# Side-chain changes in an antibody Fv modelled against an anti-sigma factor antagonist

The binder covers a mostly helical surface of the anti-sigma factor antagonist from Hydrogenophilales bacterium 28-61-23. A nonpolar patch lies at one side of this surface, with serines near the middle and histidines and charged residues beyond. All structures shown here, and every gain, loss or tie in binding, are computational estimates rather than measurements.

Target sequence, possibly a single domain of the protein: MQIKLEAAPNKAVLKLNGRFDFHSHRDFRTAYEDAMQETGVHEIVIDFQDVDYLDSSALGMLLLLREKSEAVGKTVSLTGLQGMVKQVLEIANFGKLFTVTG

Starting Fv: VH: QVQLVQSGAEVKKPGASVKVSCKASGYVFVVFPVNWVRQAPGQGLEWMGWILAIFDETNYAQKVQGRVTMTADTSTSTAYMDLRSLRSDDTAVYYCARLDPDFPGGEGMDKEVWGQGTTVTVSS VL: DIVMTQTPLSLSVTPGQPASISCKSSQSLLNSYGYTSLYWYLQKPGQPPQLLIYEASNRASGVPDRFSGSGSGTDFTLKISRVEAEDVGIYYCMQGLELPYTFGQGTKVEIK

Predicted structure:
């Protein structure tokens, strides 16, 4: 999986490309930890538009991101949900845990 | 607080079945595997299998394959382990545990939790 | 299946003295992502197992720093720098690299 960080006013957008699975852990953590350290960032947006697969490890990483973000007063939003990714996140009921947009 | 609470002790005869429940709270139940581990009296720990509810995926230890069914009720966040054709050597304490060695960086394992155990006694 | 072998199977330790437990696996526990899938547990009398060490050397939350894990490949060690009365119980190593997950036979630690 490739991750592109895009800055916007008050938010950091992590654009994910490819498969979000166990092998993505280190790159994903590095990307969101960088965003979490920015004092002007209060929302972290995860864009799934170009993600075609995710496993349970990816879901766990999202839950961990949420926990760490809440600890520093930042929120997490999910966008670009489609196909298999949208179905899996609906089964996990992530709409109750994350702001879902787009 | 992450918590796993198991059903009470059972006494069974050989050939019967037992179904142990494990109710989860404090975490997103469907995302993390629930493992079942048993311990015969005076013996070590034996992994029996796990269930991952989000994908309805199970894995069973070969020793119990064919006699065990692991299920989950996502509406109550409860995992079940059904062991059939009981034998005297199935006498053990049965634990459910949230553990995931596959979660990278160990952070999932750092939040590992075990149920209190369910004693199953199989005797004639 | 990966065989996990613990030595010794029993330890009697004077309070305040160190203890050391060895765990050997029948194959390397290094996974393809570069983590070592070796875990240490303490089962206190009448209680479920509790995690002490994950990934060979990392202490779980709330575990006192007198516990340390080391090793790589197939050879692992749990050390207790100063054994206290609350450390009594059975210590297990576990591999999580391959299913079925397997445990060592256990090491019973007692205070003398």
């Amino acid at each position: 999986m490739q991750i592109k960080l895009e800055a916007a006013p008050n938010k950091a957008v992590l654009k994910l490309n490819g498969r979000f699975d166990f092998h993505s852990h280190r790159d994903f953590r590095t990307a969101y930890e960088d965003a979490m350290q920015e004092t002007g960032v209060h929302e972290i947006v995860i864009d799934f538009q170009d993600v075609d697969y995710l496993d349970s490890s990816a879901l766990g990483m999202l839950l961990l991101l949420r926990e760490k973000s809440e600890a520093v007063g930042k929120t997490v939003s999910l966008t670009g949900l489609q196909g298999m990714v949208k179905q899996v996140l609906e089964i996990a009921n992530f709409g109750k845990l994350f702001t879902v947009t787009g | 607080q992450v918590q796993l609470v198991q059903s009470g002790a059972e006494v069974k005869k050989p050939g019967a079945s037992v179904k142990v429940s494990c109710k989860a709270s404090g975490y997103v139940f469907v995302v993390f595997p629930v493992n079942w581990v048993r311990q015969a009296p005076g013996q070590g720990l034996e992994w029996m299998g796990w269930i991952l509810a989000i994908f309805d995926e199970t894995n069973y230890a070969q020793k119990v394959q064919g006699r065990v069914t692991m299920t989950a009720d996502t509406s109550t966040s409860t995992a079940y382990m059904d062991l059939r054709s009981l034998r005297s050597d199935d006498t053990a304490v049965y634990y459910c545990a949230r553990l995931d060695p596959d979660f990278p960086g160990g952070e999932g394992m750092d939040k590992e939790v075990w149920g209190q155990g369910t004693t199953v006694t199989v005797s004639s | 299946d990966i065989v996990m072998t613990q030595t010794p199977l029993s330890l009697s330790v004077t309070p305040g003295q160190p203890a050391s437990i060895s765990c050997k696996s029948s194959q390397s526990l290094l996974n393809s992502y570069g983590y070592t899938s070796l875990y240490w547990y303490l089962q206190k009398p009448g209680q479920p197992p509790q995690l002490l060490i994950y990934e060979a050397s990392n202490r779980a939350s709330g575990v006192p720093d007198r516990f340390s894990g080391s090793g790589s490949g197939t050879d692992f060690t749990l050390k207790i720098s100063r054994v206290e009365a609350e450390d009594v119980g059975i210590y297990y190593c576990m591999q999580g690299l391959e299913l079925p997950y397997t445990f060592g036979q256990g090491t019973k630690v007692e205070i003398k």

HC and LC denote the binder's heavy and light chains, and numbering is sequential along each chain. Initially, HC CDR-H1 and CDR-H2 cover the nonpolar patch around target L59, L63, V88 and A92. CDR-H3 spans target F22 to K68, and LC CDR-L1 meets target F22 and H23. Each variant is made from the running best and compared with it.

## HC L52I

The predicted binding call for HC L52I is no change. Leucine at this CDR-H2 position rests against target S56, and isoleucine does the same. The contact apparently tolerates different branching in a nonpolar side chain of equal size. The starting design remains the running best.

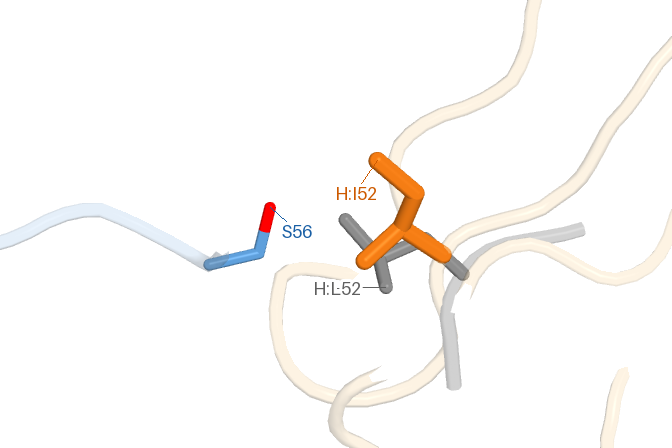
HC L52I beside target S56, with the old side chain gray, the new one orange and target residues blue. In every panel, a dashed line is a polar contact in that particular model; the discussion ignores those that don't recur across predictions.

## HC V30T

The HC V30T variant is predicted to bind less strongly. In CDR-H1, valine touches target A92, whereas threonine makes no lasting contact. HC V31 also loses target L63, and HC I54 loses target V88 and I91. Replacing a methyl with a hydroxyl plausibly unsettles this nonpolar cluster, and valine stays.

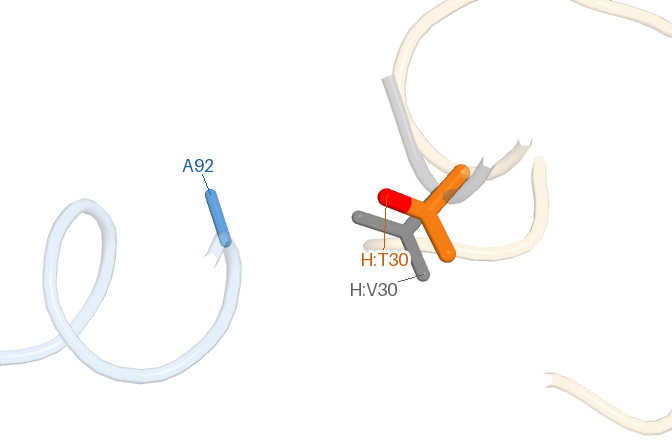
HC V30T with target A92.

## HC L52Q and LC Y35W

For HC L52Q with LC Y35W, modelled binding is weaker than that of the running best. HC Q52 hydrogen-bonds to target S56, replacing leucine's nonpolar contact. In CDR-L1, LC Y35 only grazes target H25 and R26, while tryptophan lies against target F22. Either change could be responsible, and neither is kept.

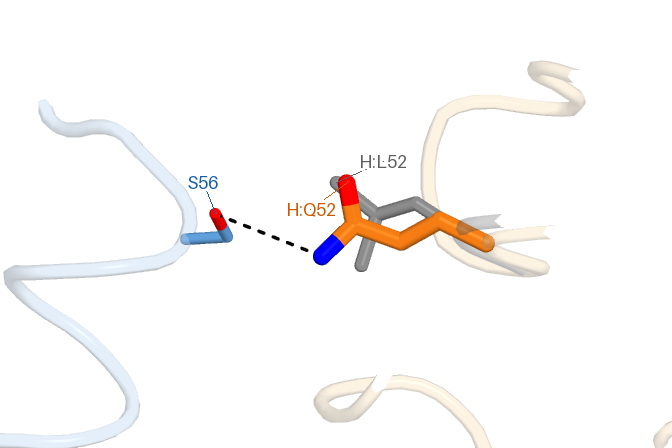
HC L52Q with target S56.

## LC Y35D

LC Y35D yields a binder predicted to be looser than the running best. Aspartate replaces the ring's glancing contacts with target H25 and R26 by a salt bridge to R26. That ion pair may not repay the cost of stripping water from a carboxylate and removing the ring. Tyrosine is retained.

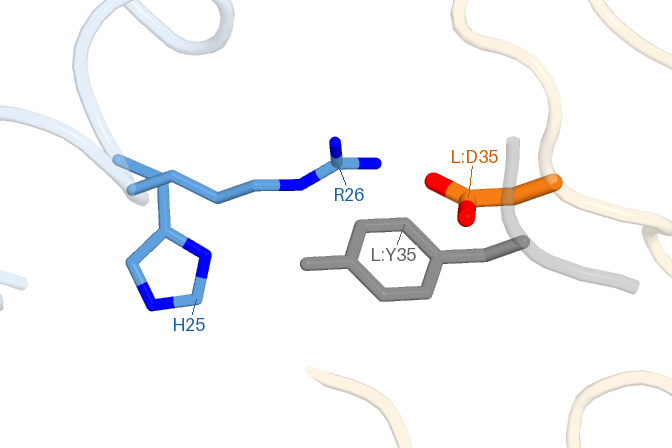
LC Y35D with target H25 and R26.

## HC G105D

For HC G105D, the computed call is no change in binding. This CDR-H3 glycine merely brushes target H25, while aspartate forms a salt bridge with target R29. That arginine already pairs with HC E107, so another acid may add little. The change is not carried forward.

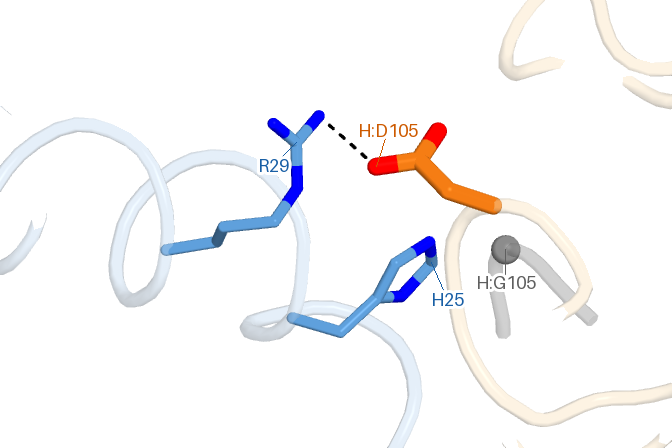
HC G105D with target H25 and R29.

## HC G105Q and LC Y33E

The HC G105Q, LC Y33E variant is expected to bind more strongly and becomes the running best. HC Q105 trades glycine's slight contact with target H25 for an equally slight one with target R29. LC E33 preserves tyrosine's contacts with target F22 and H23, reaches H25, and adds a hydrogen bond to H23 and a backbone hydrogen bond with R26. LC Y35 also gains close contact and a hydrogen bond with target H25.

Glutamate offers both a short hydrocarbon stem and hydrogen-bond acceptors, which plausibly suits this aromatic and polar edge. Neither change is tested alone, however, so the credit belongs to the pair.

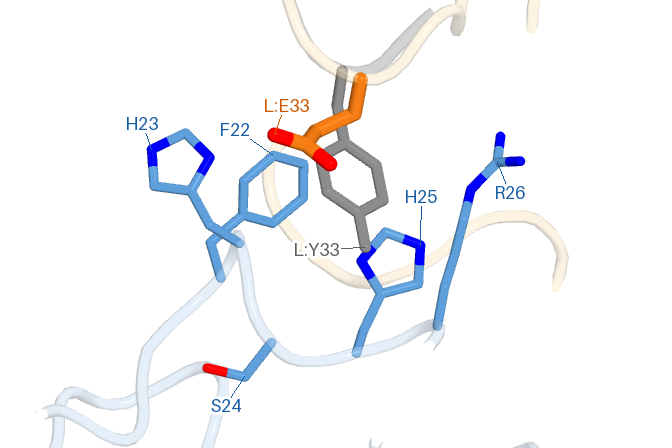
LC Y33E with target F22, H23, S24, H25 and R26.

## HC P101I

With HC P101I, computed binding is on par with that of the running best. Neither side chain at this CDR-H3 position holds a contact with the target. Nearby, target G60 passes from HC F103 to HC P104, and target H25 exchanges LC Y35 for hydrogen bonds with HC Q105 and E107. These shifts seem to balance, and proline stays.

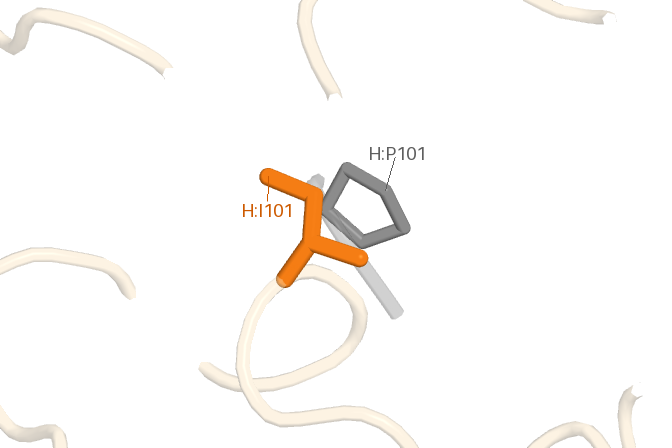
HC P101I, with no target residue close enough to draw.

## HC G108V

HC G108V leaves predicted affinity level with the running best. Neither glycine nor valine engages the target persistently from this part of CDR-H3, although HC F103 gains contact with target S57. The loop appears to have room for a branched side chain, but the variant is not adopted.

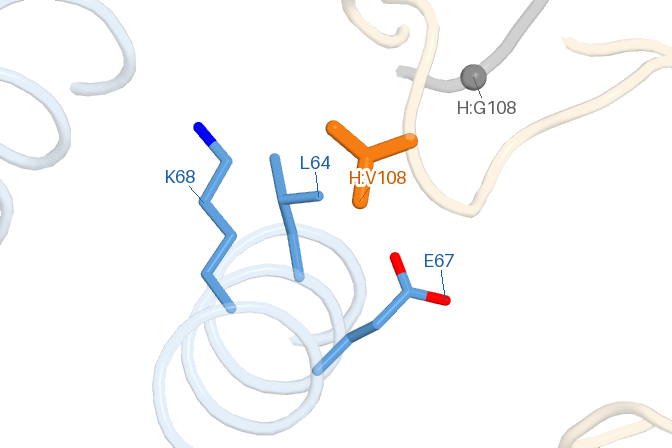
HC G108V near target L64, E67 and K68, with the old binder laid onto the new pose.

## HC V30L and HC F55L

The predicted call for HC V30L with HC F55L is a large loss. Beforehand, HC V30 meets target A92, and HC F55 in CDR-H2 covers target D55, S56 and V88. The variant cannot be placed reliably on the target, so its contacts are unknown. Both leucines are nonpolar, suggesting that shape matters at one or both sites. Neither is kept.

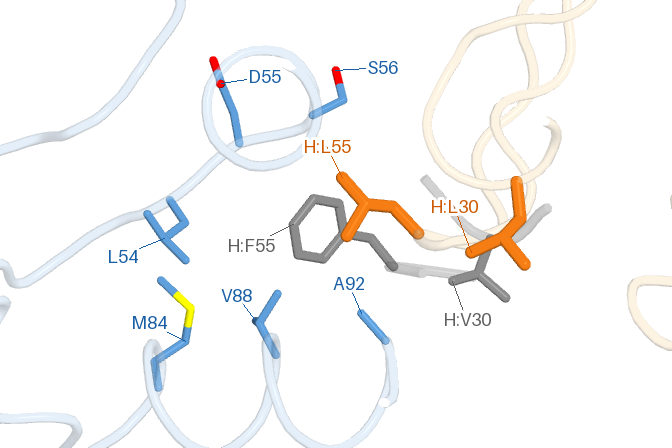
HC F55L and V30L with target L54, D55, S56, M84, V88 and A92.

## HC F55W

The HC F55W variant is computed to bind less strongly. Of phenylalanine's partners, target D55, S56 and V88, tryptophan keeps only V88, and neighbouring HC I54 loses its own contact with that valine. The larger ring probably fits this site poorly, and phenylalanine remains.

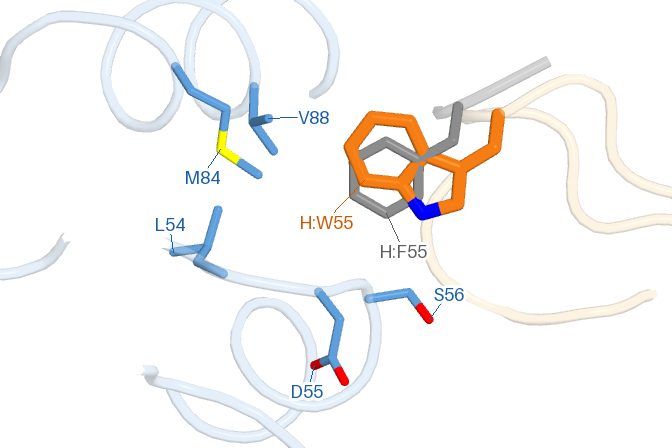
HC F55W with target L54, D55, S56, M84 and V88.

## HC V31K

For HC V31K, modelled binding is far weaker than that of the running best. This CDR-H1 valine nestles among target L59, L63 and F94, whereas the lysine variant has no dependable binding geometry. A long, charged side chain is probably hard to accommodate among these nonpolar residues. Valine is retained.

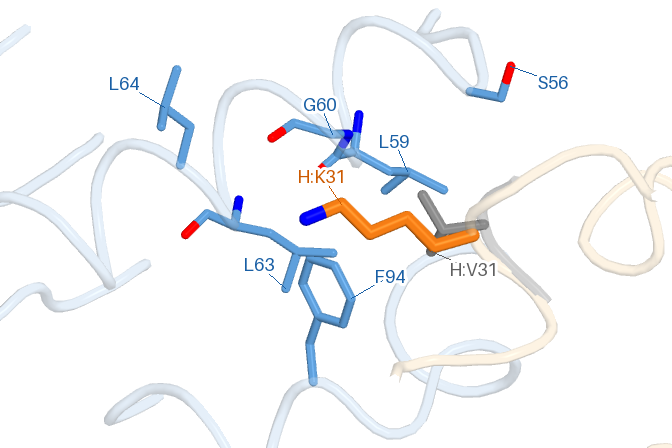
HC V31K near target L59, L63 and F94, with the variant laid onto the earlier design's pose.

## HC L52N

HC L52N gives a binder expected to be looser than the running best and is set aside. Asparagine hydrogen-bonds to target S56 in place of leucine's nonpolar contact. HC F55 gains target L54 and HC M109 gains target L64, while LC Y35 loses its hydrogen bond to target H25. Taken with the isoleucine and glutamine variants, this suggests that covering the serine is worth more than hydrogen-bonding to it.

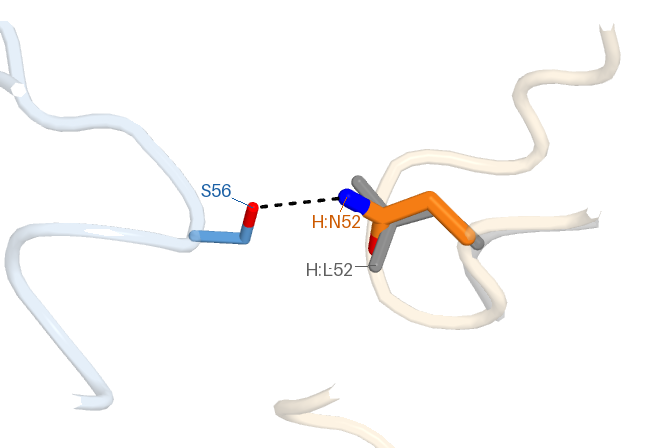
HC L52N with target S56.

## HC E112A

The computed binding call for HC E112A is a gain, making this the running best. Neither residue at this CDR-H3 position maintains contact with the target. HC F55 gains target M84 and HC F103 gains target S56 and S57, while LC Y35 loses a hydrogen bond to target R26. The benefit appears indirect, perhaps through loop conformation or charge, and the contacts do not establish its cause.

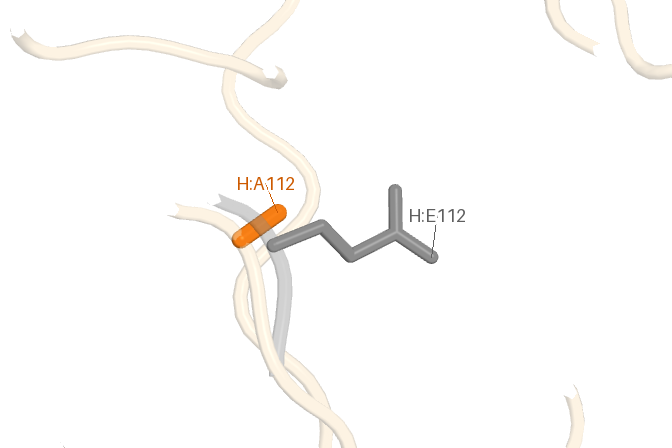
HC E112A, with no target residue near enough to show.

## HC V30I and HC D102E

The HC V30I, HC D102E variant is predicted to bind less strongly. Isoleucine keeps target A92 and adds I91, but HC I54 loses target V88 and I91, and HC F55 loses target M84. In CDR-H3, HC D102 lies against target F22, whereas glutamate only skims F22, H25 and S57. HC M109 gains target L64. Either enlarged side chain might disturb the fit, and both are discarded.

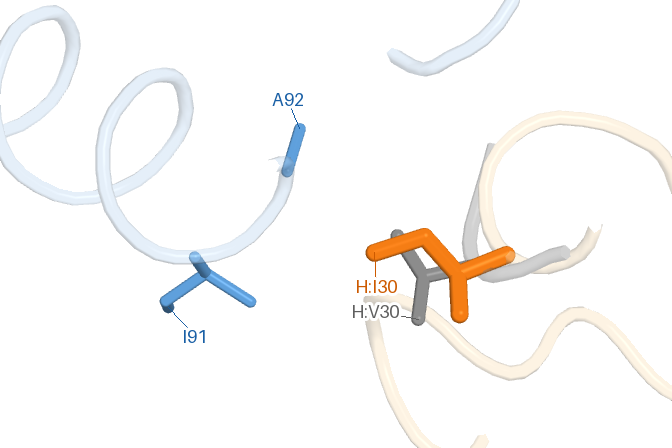
HC V30I with target I91 and A92.

## HC Q105R and LC E33D

With HC Q105R and LC E33D, computed binding is far weaker than that of the running best. HC R105 leans on target H25, giving up glutamine's backbone hydrogen bond with target R29. LC D33 keeps the backbone hydrogen bond with target R26 but shifts from F22 and H23 to H25.

HC F103 loses target S56 and S57, while HC F32 gains target G60 and HC E107 regains salt bridges with target R29 and K68. A positive charge near R29 and a shorter acid are both plausible liabilities. Neither change is kept.

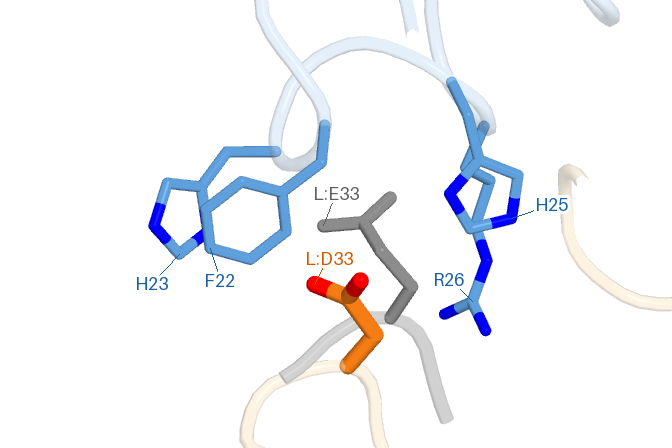
LC E33D, from the variant with HC Q105R, beside target F22, H23, H25 and R26.

## HC Q105G and LC E33D

HC Q105G with LC E33D gives a binder predicted to be looser than the running best, which stays in place. Glycine preserves the backbone hydrogen bond with target R29. LC D33 hydrogen-bonds to target H23, touches H25 and keeps the backbone bond with R26, but again loses F22. HC F55, F103 and P104 lose target M84, S56 and G60, respectively.

Aspartate may be too short for this site, though it is never tested alone. The larger loss in the preceding variant suggests that, alongside LC D33, arginine suits HC position 105 less well than glycine.

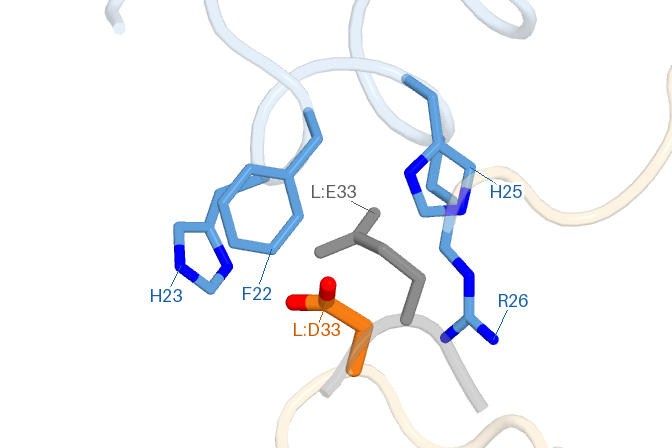
LC E33D, from the variant with HC Q105G, beside target F22, H23, H25 and R26.

## HC G108V and HC D110E

The predicted call for HC G108V with HC D110E is a gain, and both are carried forward. Neither CDR-H3 position has a lasting target contact before or after. HC P104 moves from target G60 and M61 to F22, HC Q105 meets target L64, and HC E107 forms a salt bridge with target R29, while HC F55 loses target M84.

The loop may be settling differently. HC G108V alone is neutral in an earlier background lacking HC E112A, so the gain cannot be assigned to HC D110E alone.

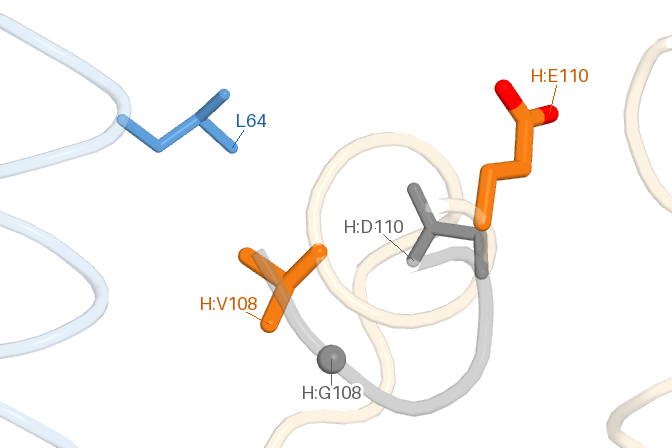
HC G108V and D110E with target L64.

## The resulting design

The overall best carries HC G105Q, G108V, D110E and E112A together with LC Y33E. It is predicted to bind far more strongly than the starting design, with a confidently modelled interface.

Final Fv: VH: QVQLVQSGAEVKKPGASVKVSCKASGYVFVVFPVNWVRQAPGQGLEWMGWILAIFDETNYAQKVQGRVTMTADTSTSTAYMDLRSLRSDDTAVYYCARLDPDFPQGEVMEKAVWGQGTTVTVSS VL: DIVMTQTPLSLSVTPGQPASISCKSSQSLLNSEGYTSLYWYLQKPGQPPQLLIYEASNRASGVPDRFSGSGSGTDFTLKISRVEAEDVGIYYCMQGLELPYTFGQGTKVEIK

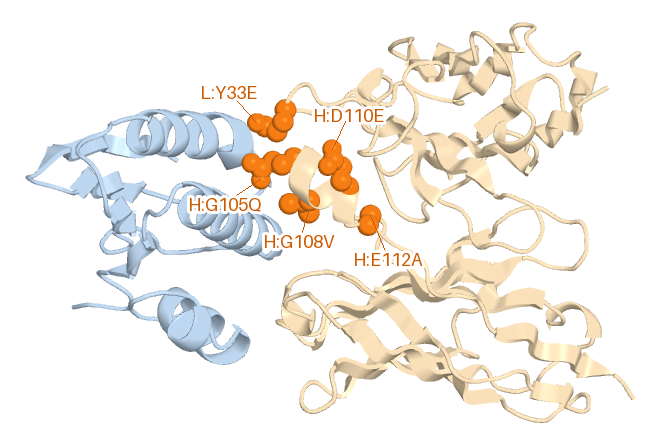
The final complex, with the target pale blue, the binder pale orange and side chains that differ from the start as orange spheres.

## What the predictions favor

On the nonpolar patch, the predictions favor closely fitted hydrophobic side chains. HC V28, V31 and F32 gather around target L63, with HC V31 also reaching L59 and F94. HC V30 meets target A92, and HC I54 spans target L59, V88, I91 and A92. Near target S56, the preferred residues are phenylalanine at HC 55 and leucine or isoleucine at HC 52.

CDR-H3 carries the middle and the charged rim. HC F103 covers target S56, S57 and G60, HC P104 meets target F22 and H25, and HC Q105 touches target L64. HC E107 pairs with target R29 and K68, and HC K111 with target E67. These contacts describe the model, and most are untested by substitution. At the edge around target F22 to R26, the favored combination is LC E33 and Y35 with HC Q105.

The predictions argue against lysine at HC 31, threonine at HC 30, amides at HC 52, tryptophan at HC 55 and aspartate at LC 35. Variants with a larger residue at HC 30 or aspartate at LC 33 also fare worse, though always with another change present. A new salt bridge or hydrogen bond is no assurance of a computed gain, while CDR-H3 positions that do not contact the target, such as HC 112, can still improve predicted binding.